The target is a beta-hydroxyacyl-ACP dehydratase from Lentisphaerota.

Target sequence: MAGSLVLDSDFPGFRGHFPGNPILPGACLIEAAVQLISCGTGKALLLAEVERVKFFSPVKPGEEVKLDFNIEYLPDAISAKGTMMSGDRKICTMKLKMTAGCCAG

Starting binder sequence: MSFEMSFKVEELIEIARRLRKEYPNDPEKMAEKLVEERGVRPAFVFAFLIFKQYREAVGMSKETARKFAEKIFEEYNERLRQ

Predicted starting complex, target first:
Amino acid sequence: MAGSLVLDSDFPGFRGHFPGNPILPGACLIEAAVQLISCGTGKALLLAEVERVKFFSPVKPGEEVKLDFNIEYLPDAISAKGTMMSGDRKICTMKLKMTAGCCAG
Amino acid sequence: MSFEMSFKVEELIEIARRLRKEYPNDPEKMAEKLVEERGVRPAFVFAFLIFKQYREAVGMSKETARKFAEKIFEEYNERLRQ
Repeated sequence: MAGSLVLDSDFPGFRGHFPGNPILPGACLIEAAVQLISCGTGKALLLAEVERVKFFSPVKPGEEVKLDFNIEYLPDAISAKGTMMSGDRKICTMKLKMTAGCCAG
Repeated sequence: MSFEMSFKVEELIEIARRLRKEYPNDPEKMAEKLVEERGVRPAFVFAFLIFKQYREAVGMSKETARKFAEKIFEEYNERLRQ
């Protein structure tokens, strides 16, 4: 499962993070992965666990980030493992567990 | 340099519920305590998740959640500006 994103300097996630050195927060990268997997599976998914996330380098405004994830369907969740790259530069690796959005109790 | 983290969202929710009971009208103190207990990086991710889907699970109004998240963002910026 693959995707890409480009966020310019107007993206609110750069606000205050950091003055003079805009860097996309790691939380935004995790959310982007959840949304990629949600879109690709057709399910409204919520993050249940960050099994492992490792950040190697920052993402600046205007950089294209390519996402590449493998998913596994579990009985009660979806597990996803993958990487994010900007060109040949590794941004992060992630292993996430997600569940269907259950608003009922 | 690289950073690594792991956490379960349900554990952060339970900690936040406890902190809300301990500091029922002080979201900034809740934020400080969450950062102290779990570290600023997992707390920062949780602050984003609160607005998206977990505000009601913790029992926060929109205003309380905003103050909570803003305080976590301040702690994150202070600790990780280098």

All structures here are computer models, so read every effect on binding as a prediction, not a measurement.

## Step 1: F7W

The starting design is our first reference. Its Phe7, in a loop, rests against the target's Val50 and shares a backbone hydrogen bond with it. Is F7W predicted to make a stronger binder or a weaker one?

A weaker one. The modelled complex no longer has a reliable arrangement, perhaps because tryptophan is too bulky here. We keep Phe7.

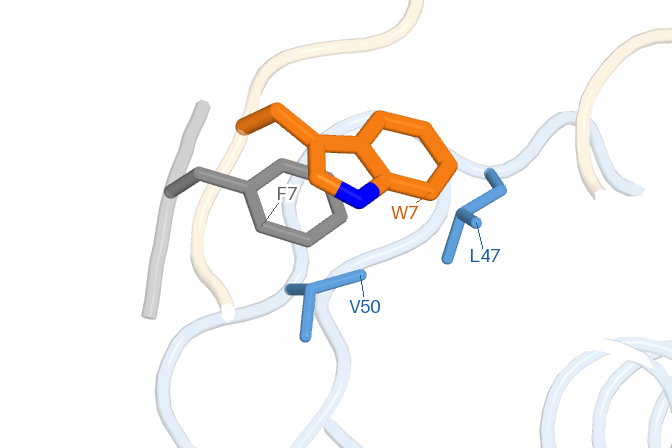
F7W beside the target's Leu47 and Val50, with the old side chain gray, the new one orange and target residues blue. Dashes in these pictures mark polar contacts in a single prediction; the text counts only contacts that most of the models share.

## Step 2: M5F

Met5, on the binder's strand, forms a backbone hydrogen bond with the target's Val53 and touches its Phe55. Would you expect M5F to bind more or less avidly?

About equally, in the prediction. The ring keeps the hydrogen bond and contacts the target's Ile30, Val53 and Phe55, but wider hydrophobic contact alone seems to add little. The reference stands.

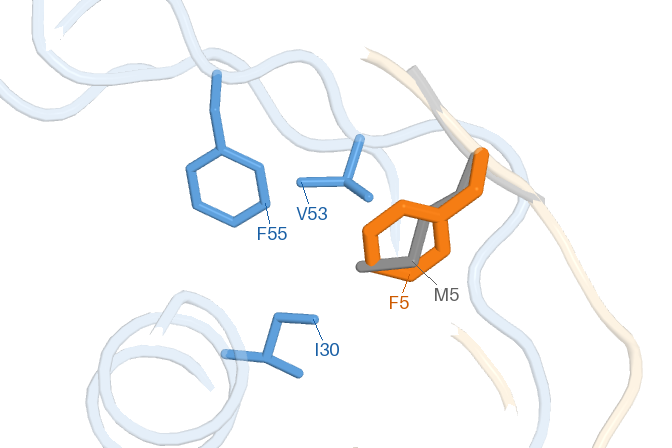
M5F with the target's Ile30, Val53 and Phe55.

## Step 3: F44W

Phe44, in the binder's third helix, lies against the target's Pro25 and Ala27. How does F44W affect predicted binding?

It is essentially unchanged. Tryptophan meets the same residues, suggesting that the larger ring fits but finds nothing more to grip. We keep Phe44.

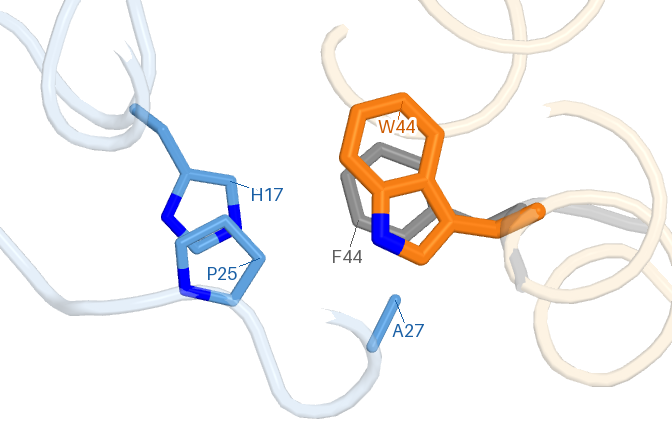
F44W near the target's His17, Pro25 and Ala27.

## Step 4: R81Q

Arg81, in the binder's tail, only grazes the target's Phe18. Does R81Q give a stronger or a weaker predicted binder?

Neither. Glutamine settles against Phe18, but this contact is probably too peripheral to matter much. Arg81 stays.

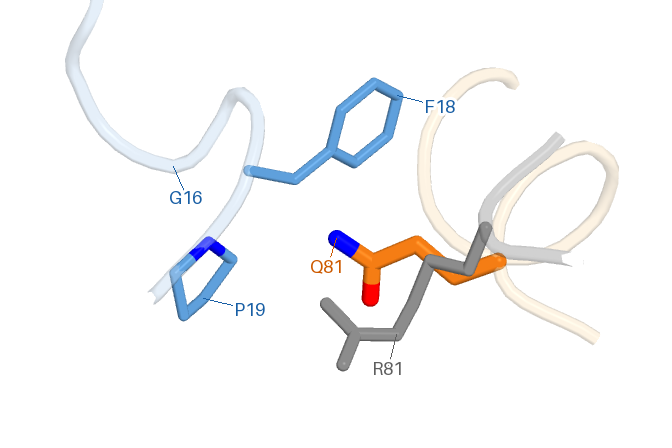
R81Q near the target's Gly16, Phe18 and Pro19.

## Step 5: E4V, S6R and F7Y

The binder's Glu4, on its strand, forms a salt bridge with the target's Arg52. In the following loop, Ser6 brushes the target's Val50 and Glu51, and Phe7 leans on Val50. With E4V, S6R and F7Y together, is binding expected to be more or less avid?

Less avid, with no dependable model of the complex. Valine cannot form the salt bridge, and the other mutations add bulk beside the target's strand, but their effects cannot be separated. None is kept.

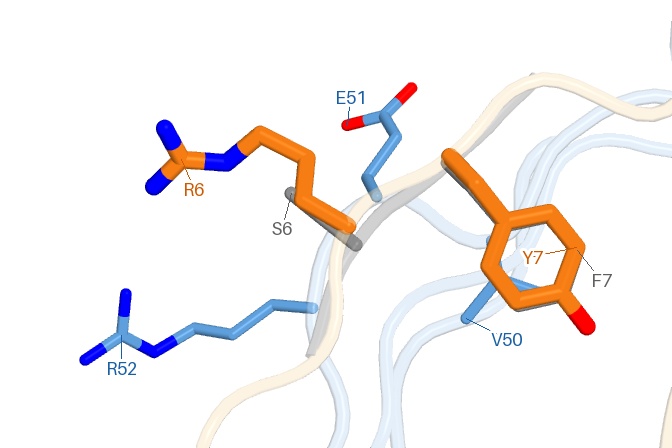
F7Y and S6R beside the target's Val50, Glu51 and Arg52.

## Step 6: M5Y

We return to the binder's Met5, which touches the target's Phe55 and pairs with the backbone of its Val53. What does M5Y do to predicted binding?

It improves it greatly, and this variant becomes the reference. Tyrosine keeps the backbone bond and contacts the target's Ile30, Val53 and Phe55. Nearby, the binder's Phe3 gains contact with Phe55, and its Glu4 shifts from the target's Arg52 to Lys54.

Phenylalanine reached the same residues without the benefit, which points to the hydroxyl group. No hydrogen bond from that group appears, however, so the contacts leave the gain unexplained.

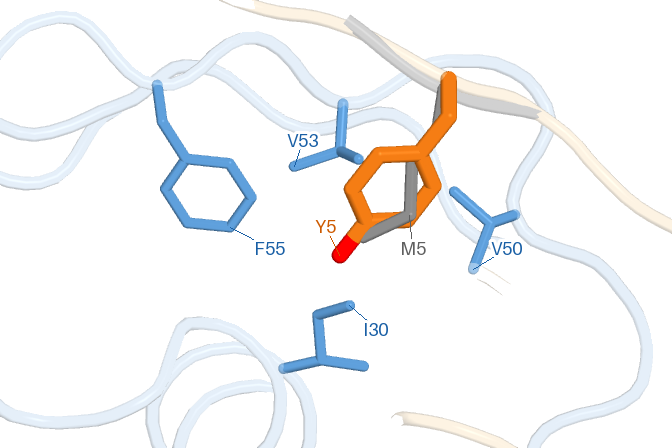
M5Y among the target's Ile30, Val50, Val53 and Phe55.

## Step 7: F48M

Phe48, in the binder's third helix, touches the target's Ala27. Is the F48M variant modelled as stronger or weaker than the new reference?

Neither. Methionine reaches the target's Ala27 and Cys28, so a flexible hydrophobic chain apparently serves as well as the ring in this setting. The reference is unchanged.

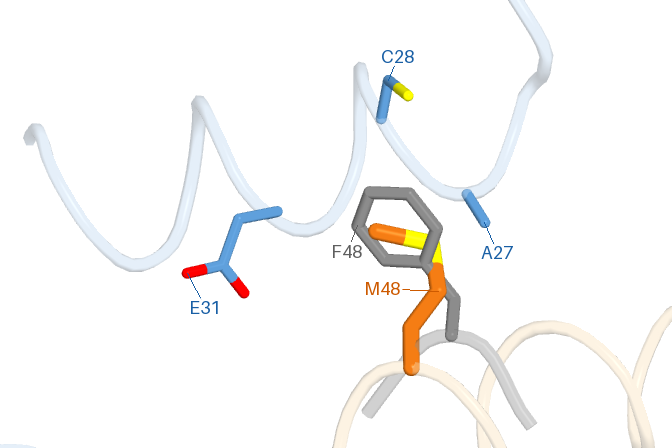
F48M beside the target's Ala27, Cys28 and Glu31.

## Step 8: F3W, E4R and K8R

The binder's Phe3 holds the target's Phe55 through a backbone hydrogen bond and close contact. Its Glu4 lies against the target's Lys54, and its Lys8, in a loop, against Glu49. Do F3W, E4R and K8R together make predicted binding more or less avid?

Far less avid, and the binder's placement becomes uncertain. Arginine at position 4 may be repelled by the target's Arg52 and Lys54, or tryptophan may crowd the strand pairing. No single mutation can be blamed, and all are dropped.

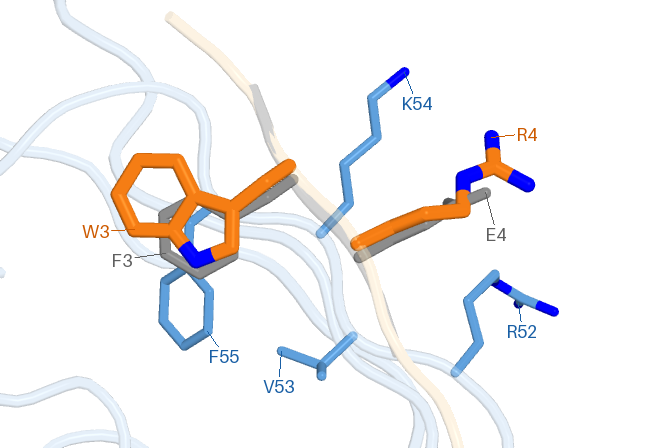
F3W and E4R along the target's Arg52, Val53, Lys54 and Phe55.

## Step 9: Y5W

The binder's Tyr5 sits among the target's Ile30, Val53 and Phe55, with a backbone bond to Val53. How would you describe the predicted effect of Y5W?

Binding is severely impaired, and no trustworthy complex emerges. A site that accepts methionine, phenylalanine and tyrosine may lack room for tryptophan's fused rings. Tyr5 stays.

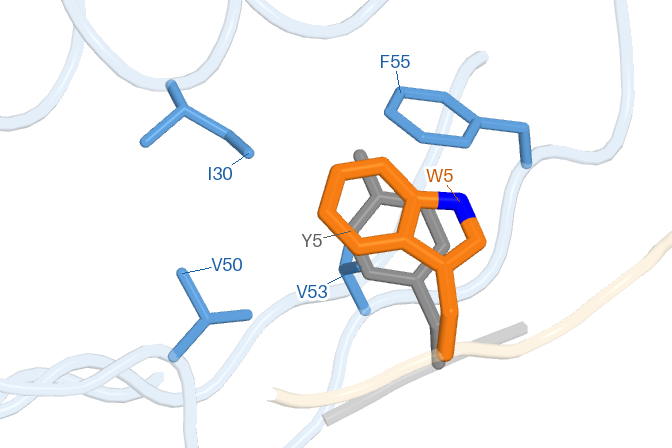
Y5W with the target's Ile30, Val50, Val53 and Phe55.

## Step 10: V45H

Val45, in the binder's third helix, touches the target's Ala27. Should V45H yield a stronger or a weaker predicted binder?

A much stronger one, which becomes the reference. Histidine contacts the target's Ala27, Ile30 and Glu31 and forms a hydrogen bond with Glu31. The likely advantage is that its ring covers hydrophobic surface while giving the carboxylate a partner, which valine cannot do.

The binder's Phe7 also gains contact with the target's Leu47. The improvement comes even though the binder's Phe48 leaves Ala27 and its Tyr54 loses a hydrogen bond to the Leu47 backbone.

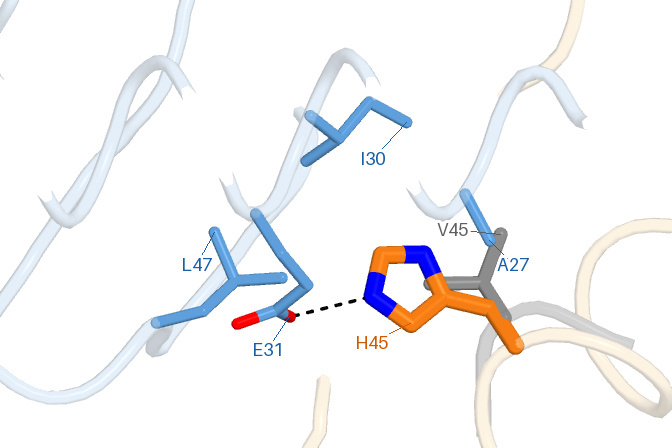
V45H with the target's Ala27, Ile30, Glu31 and Leu47.

## Step 11: A69I

Ala69, in the binder's fourth helix, has no lasting contact with the target. Is A69I expected to bind more or less avidly?

About equally. Isoleucine does not engage the target either, which probably explains the lack of effect. We keep Ala69.

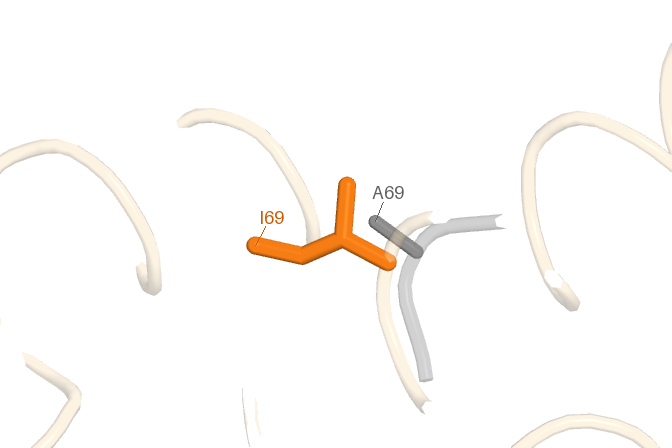
A69I, with no target residue close enough to be drawn.

## Step 12: R66E

Arg66, in the same binder helix, also makes no consistent contact with the target. What happens to predicted binding when R66E reverses its charge?

Little changes. Glutamate likewise stays clear of the interface, where its charge presumably has little influence. Arg66 remains.

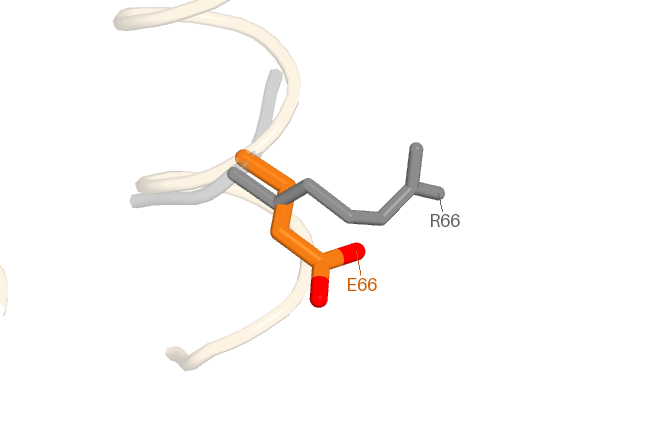
R66E, with no target residue near enough to show.

## Step 13: R81K

In the current reference, Arg81 in the binder's tail has no stable partner on the target. Is R81K a stronger or a weaker binder in the model?

Neither. Lysine touches the target's Phe18, but as with glutamine, the contact seems to count for little. The mutation is set aside.

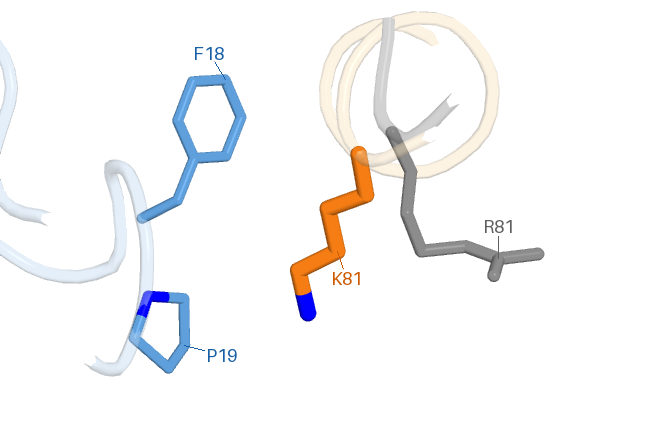
R81K near the target's Phe18 and Pro19.

## Step 14: E4I

Glu4, on the binder's strand, rests against the target's Lys54. Does E4I lead to more or less avid predicted binding?

Less avid. Isoleucine contacts both Arg52 and Lys54 on the target, while the binder's Phe48 loses its contact with the target's Glu31. Beside these basic residues, a negative charge is probably worth more than extra hydrophobic contact. We keep Glu4.

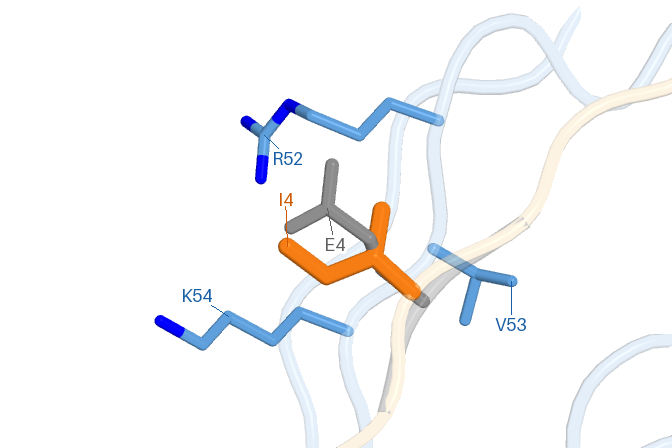
E4I beside the target's Arg52, Val53 and Lys54.

## Step 15: F48M, A69I and R81K

The binder's Phe48 now lies against the target's Glu31, while its Ala69 and Arg81 make no regular target contact. What is the predicted result of combining F48M, A69I and R81K?

Binding is about the same. Met48 touches the target's Ala27, Lys81 touches its Phe18, and Ile69 stays out of contact. The binder's His45 gains the target's Leu47, while its Tyr76 loses Phe18. These mutations, each neutral earlier, are neutral together, and the reference holds.

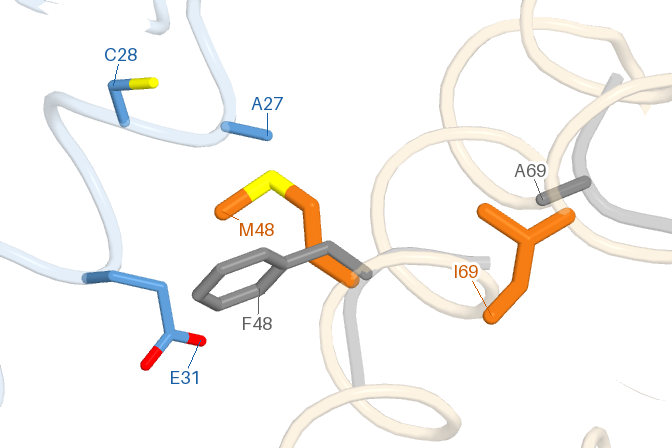
F48M and A69I, with the target's Ala27, Cys28 and Glu31 drawn.

## Step 16: F48M, K52D and M60L

In the binder's third helix, Phe48 touches the target's Glu31, and Lys52 forms a salt bridge with it. The binder's Met60, in a loop, has no persistent target contact. Do F48M, K52D and M60L together make a stronger or a weaker predicted binder?

A stronger one, and all three mutations enter the reference. Met48 contacts the target's Ala27, while neither Asp52 nor Leu60 engages the target steadily. The salt bridge is gone, but the binder's Leu49 now meets Glu31 and its His45 reaches Leu47. The helix may be seating itself better, although this step cannot tell us which mutation is responsible.

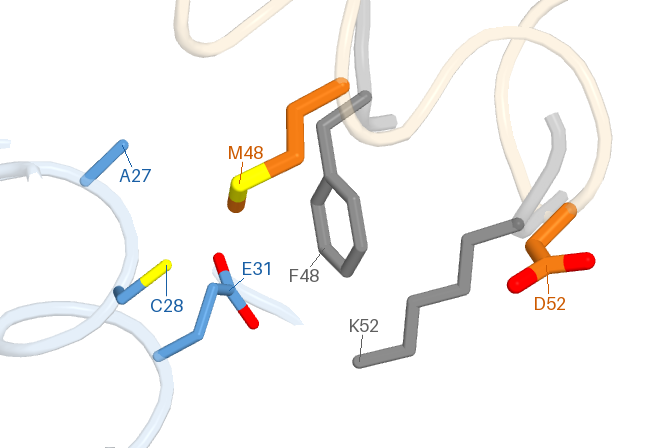
F48M and K52D near the target's Ala27, Cys28 and Glu31.

## Step 17: M48F

The binder's Met48 rests on the target's Ala27. If M48F restores the ring while Asp52 and Leu60 remain, is predicted binding more or less avid?

Less avid, even though phenylalanine touches the target's Cys28 as well as Ala27. Methionine therefore contributes in this background, although it made little difference in steps 7 and 15. Its flexibility may matter only once the other mutations are present, but the contacts do not show why. Met48 stays.

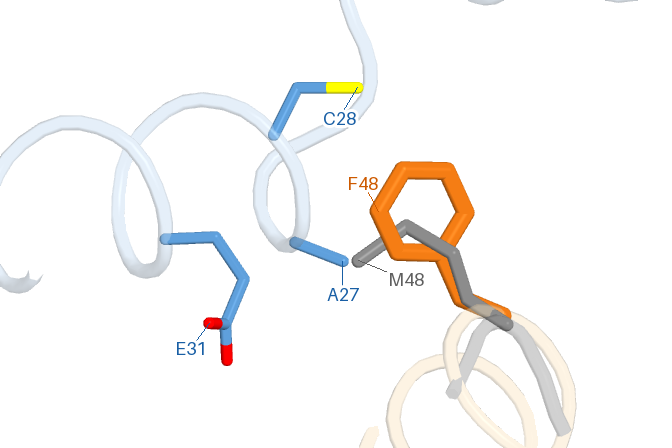
M48F beside the target's Ala27, Cys28 and Glu31.

## Step 18: N77K

Asn77, in the binder's fourth helix, lightly brushes the target's Gly16 and Phe18. How does predicted binding respond to N77K?

It hardly changes. Lysine makes fuller contact with both residues, and the binder's Leu80 also reaches Phe18. Again, added contact with this target loop seems to bring little, and we keep Asn77.

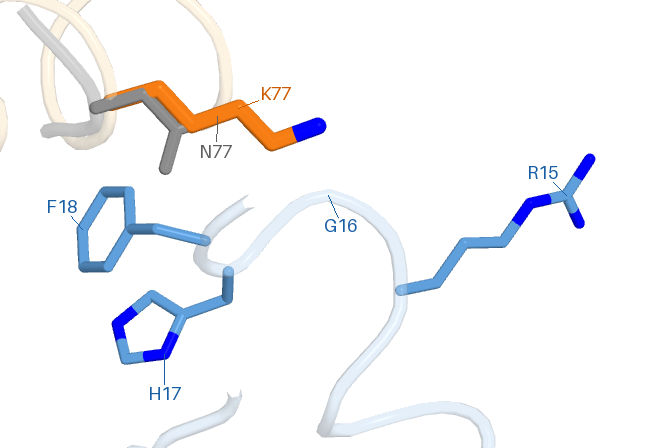
N77K near the target's Arg15, Gly16, His17 and Phe18.

## The resulting design

The best design is the reference from step 16, carrying M5Y, V45H, F48M, K52D and M60L. It is predicted to bind far better than the starting design, and its interface is modelled with confidence.

Final binder sequence: MSFEYSFKVEELIEIARRLRKEYPNDPEKMAEKLVEERGVRPAFHFAMLIFDQYREAVGLSKETARKFAEKIFEEYNERLRQ

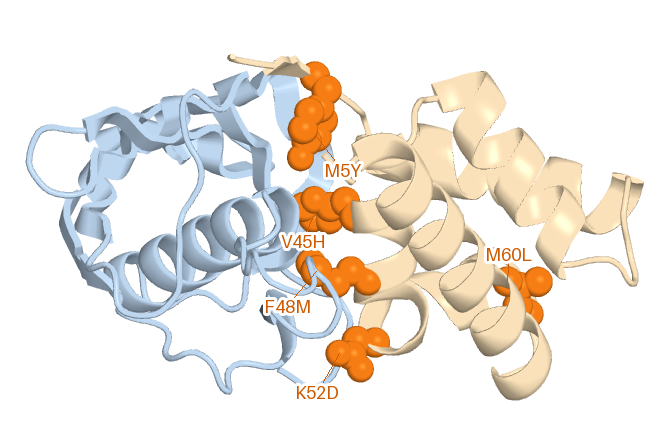
The whole final complex, with the target pale blue, the binder pale orange and the side chains that differ from the start as orange spheres.

## What this target wants

The predictions favor a binder that runs along the target's strand from Ala48 to Phe55. The binder's Phe3, Tyr5, Phe7 and Val9 form backbone hydrogen bonds with the target's Phe55, Val53, Val50 and Ala48, respectively. At binder position 5, tyrosine does much better than methionine or phenylalanine. Position 4 favors glutamate over isoleucine, probably because the target's Arg52 and Lys54 are close. Avoid tryptophan at binder positions 5 and 7, where it leaves the complex without a reliable model.

Against the target's helix, the predictions favor histidine at binder position 45, where it both covers Ala27 and Ile30 and hydrogen-bonds to Glu31. Binder position 44 accepts either phenylalanine or tryptophan over the target's Pro25 and Ala27. Position 48 prefers methionine to phenylalanine once the binder has Asp52 and Leu60, and a salt bridge from position 52 to the target's Glu31 appears dispensable.

The binder's Tyr76 retains a hydrogen bond to the target's His17, but added contact with the neighboring Phe18 brings no clear predicted gain, nor do the mutations at binder positions 66 and 69, away from the interface. The predictions favor side chains whose size and polarity suit the target's strand and helix over those that simply touch more of its surface.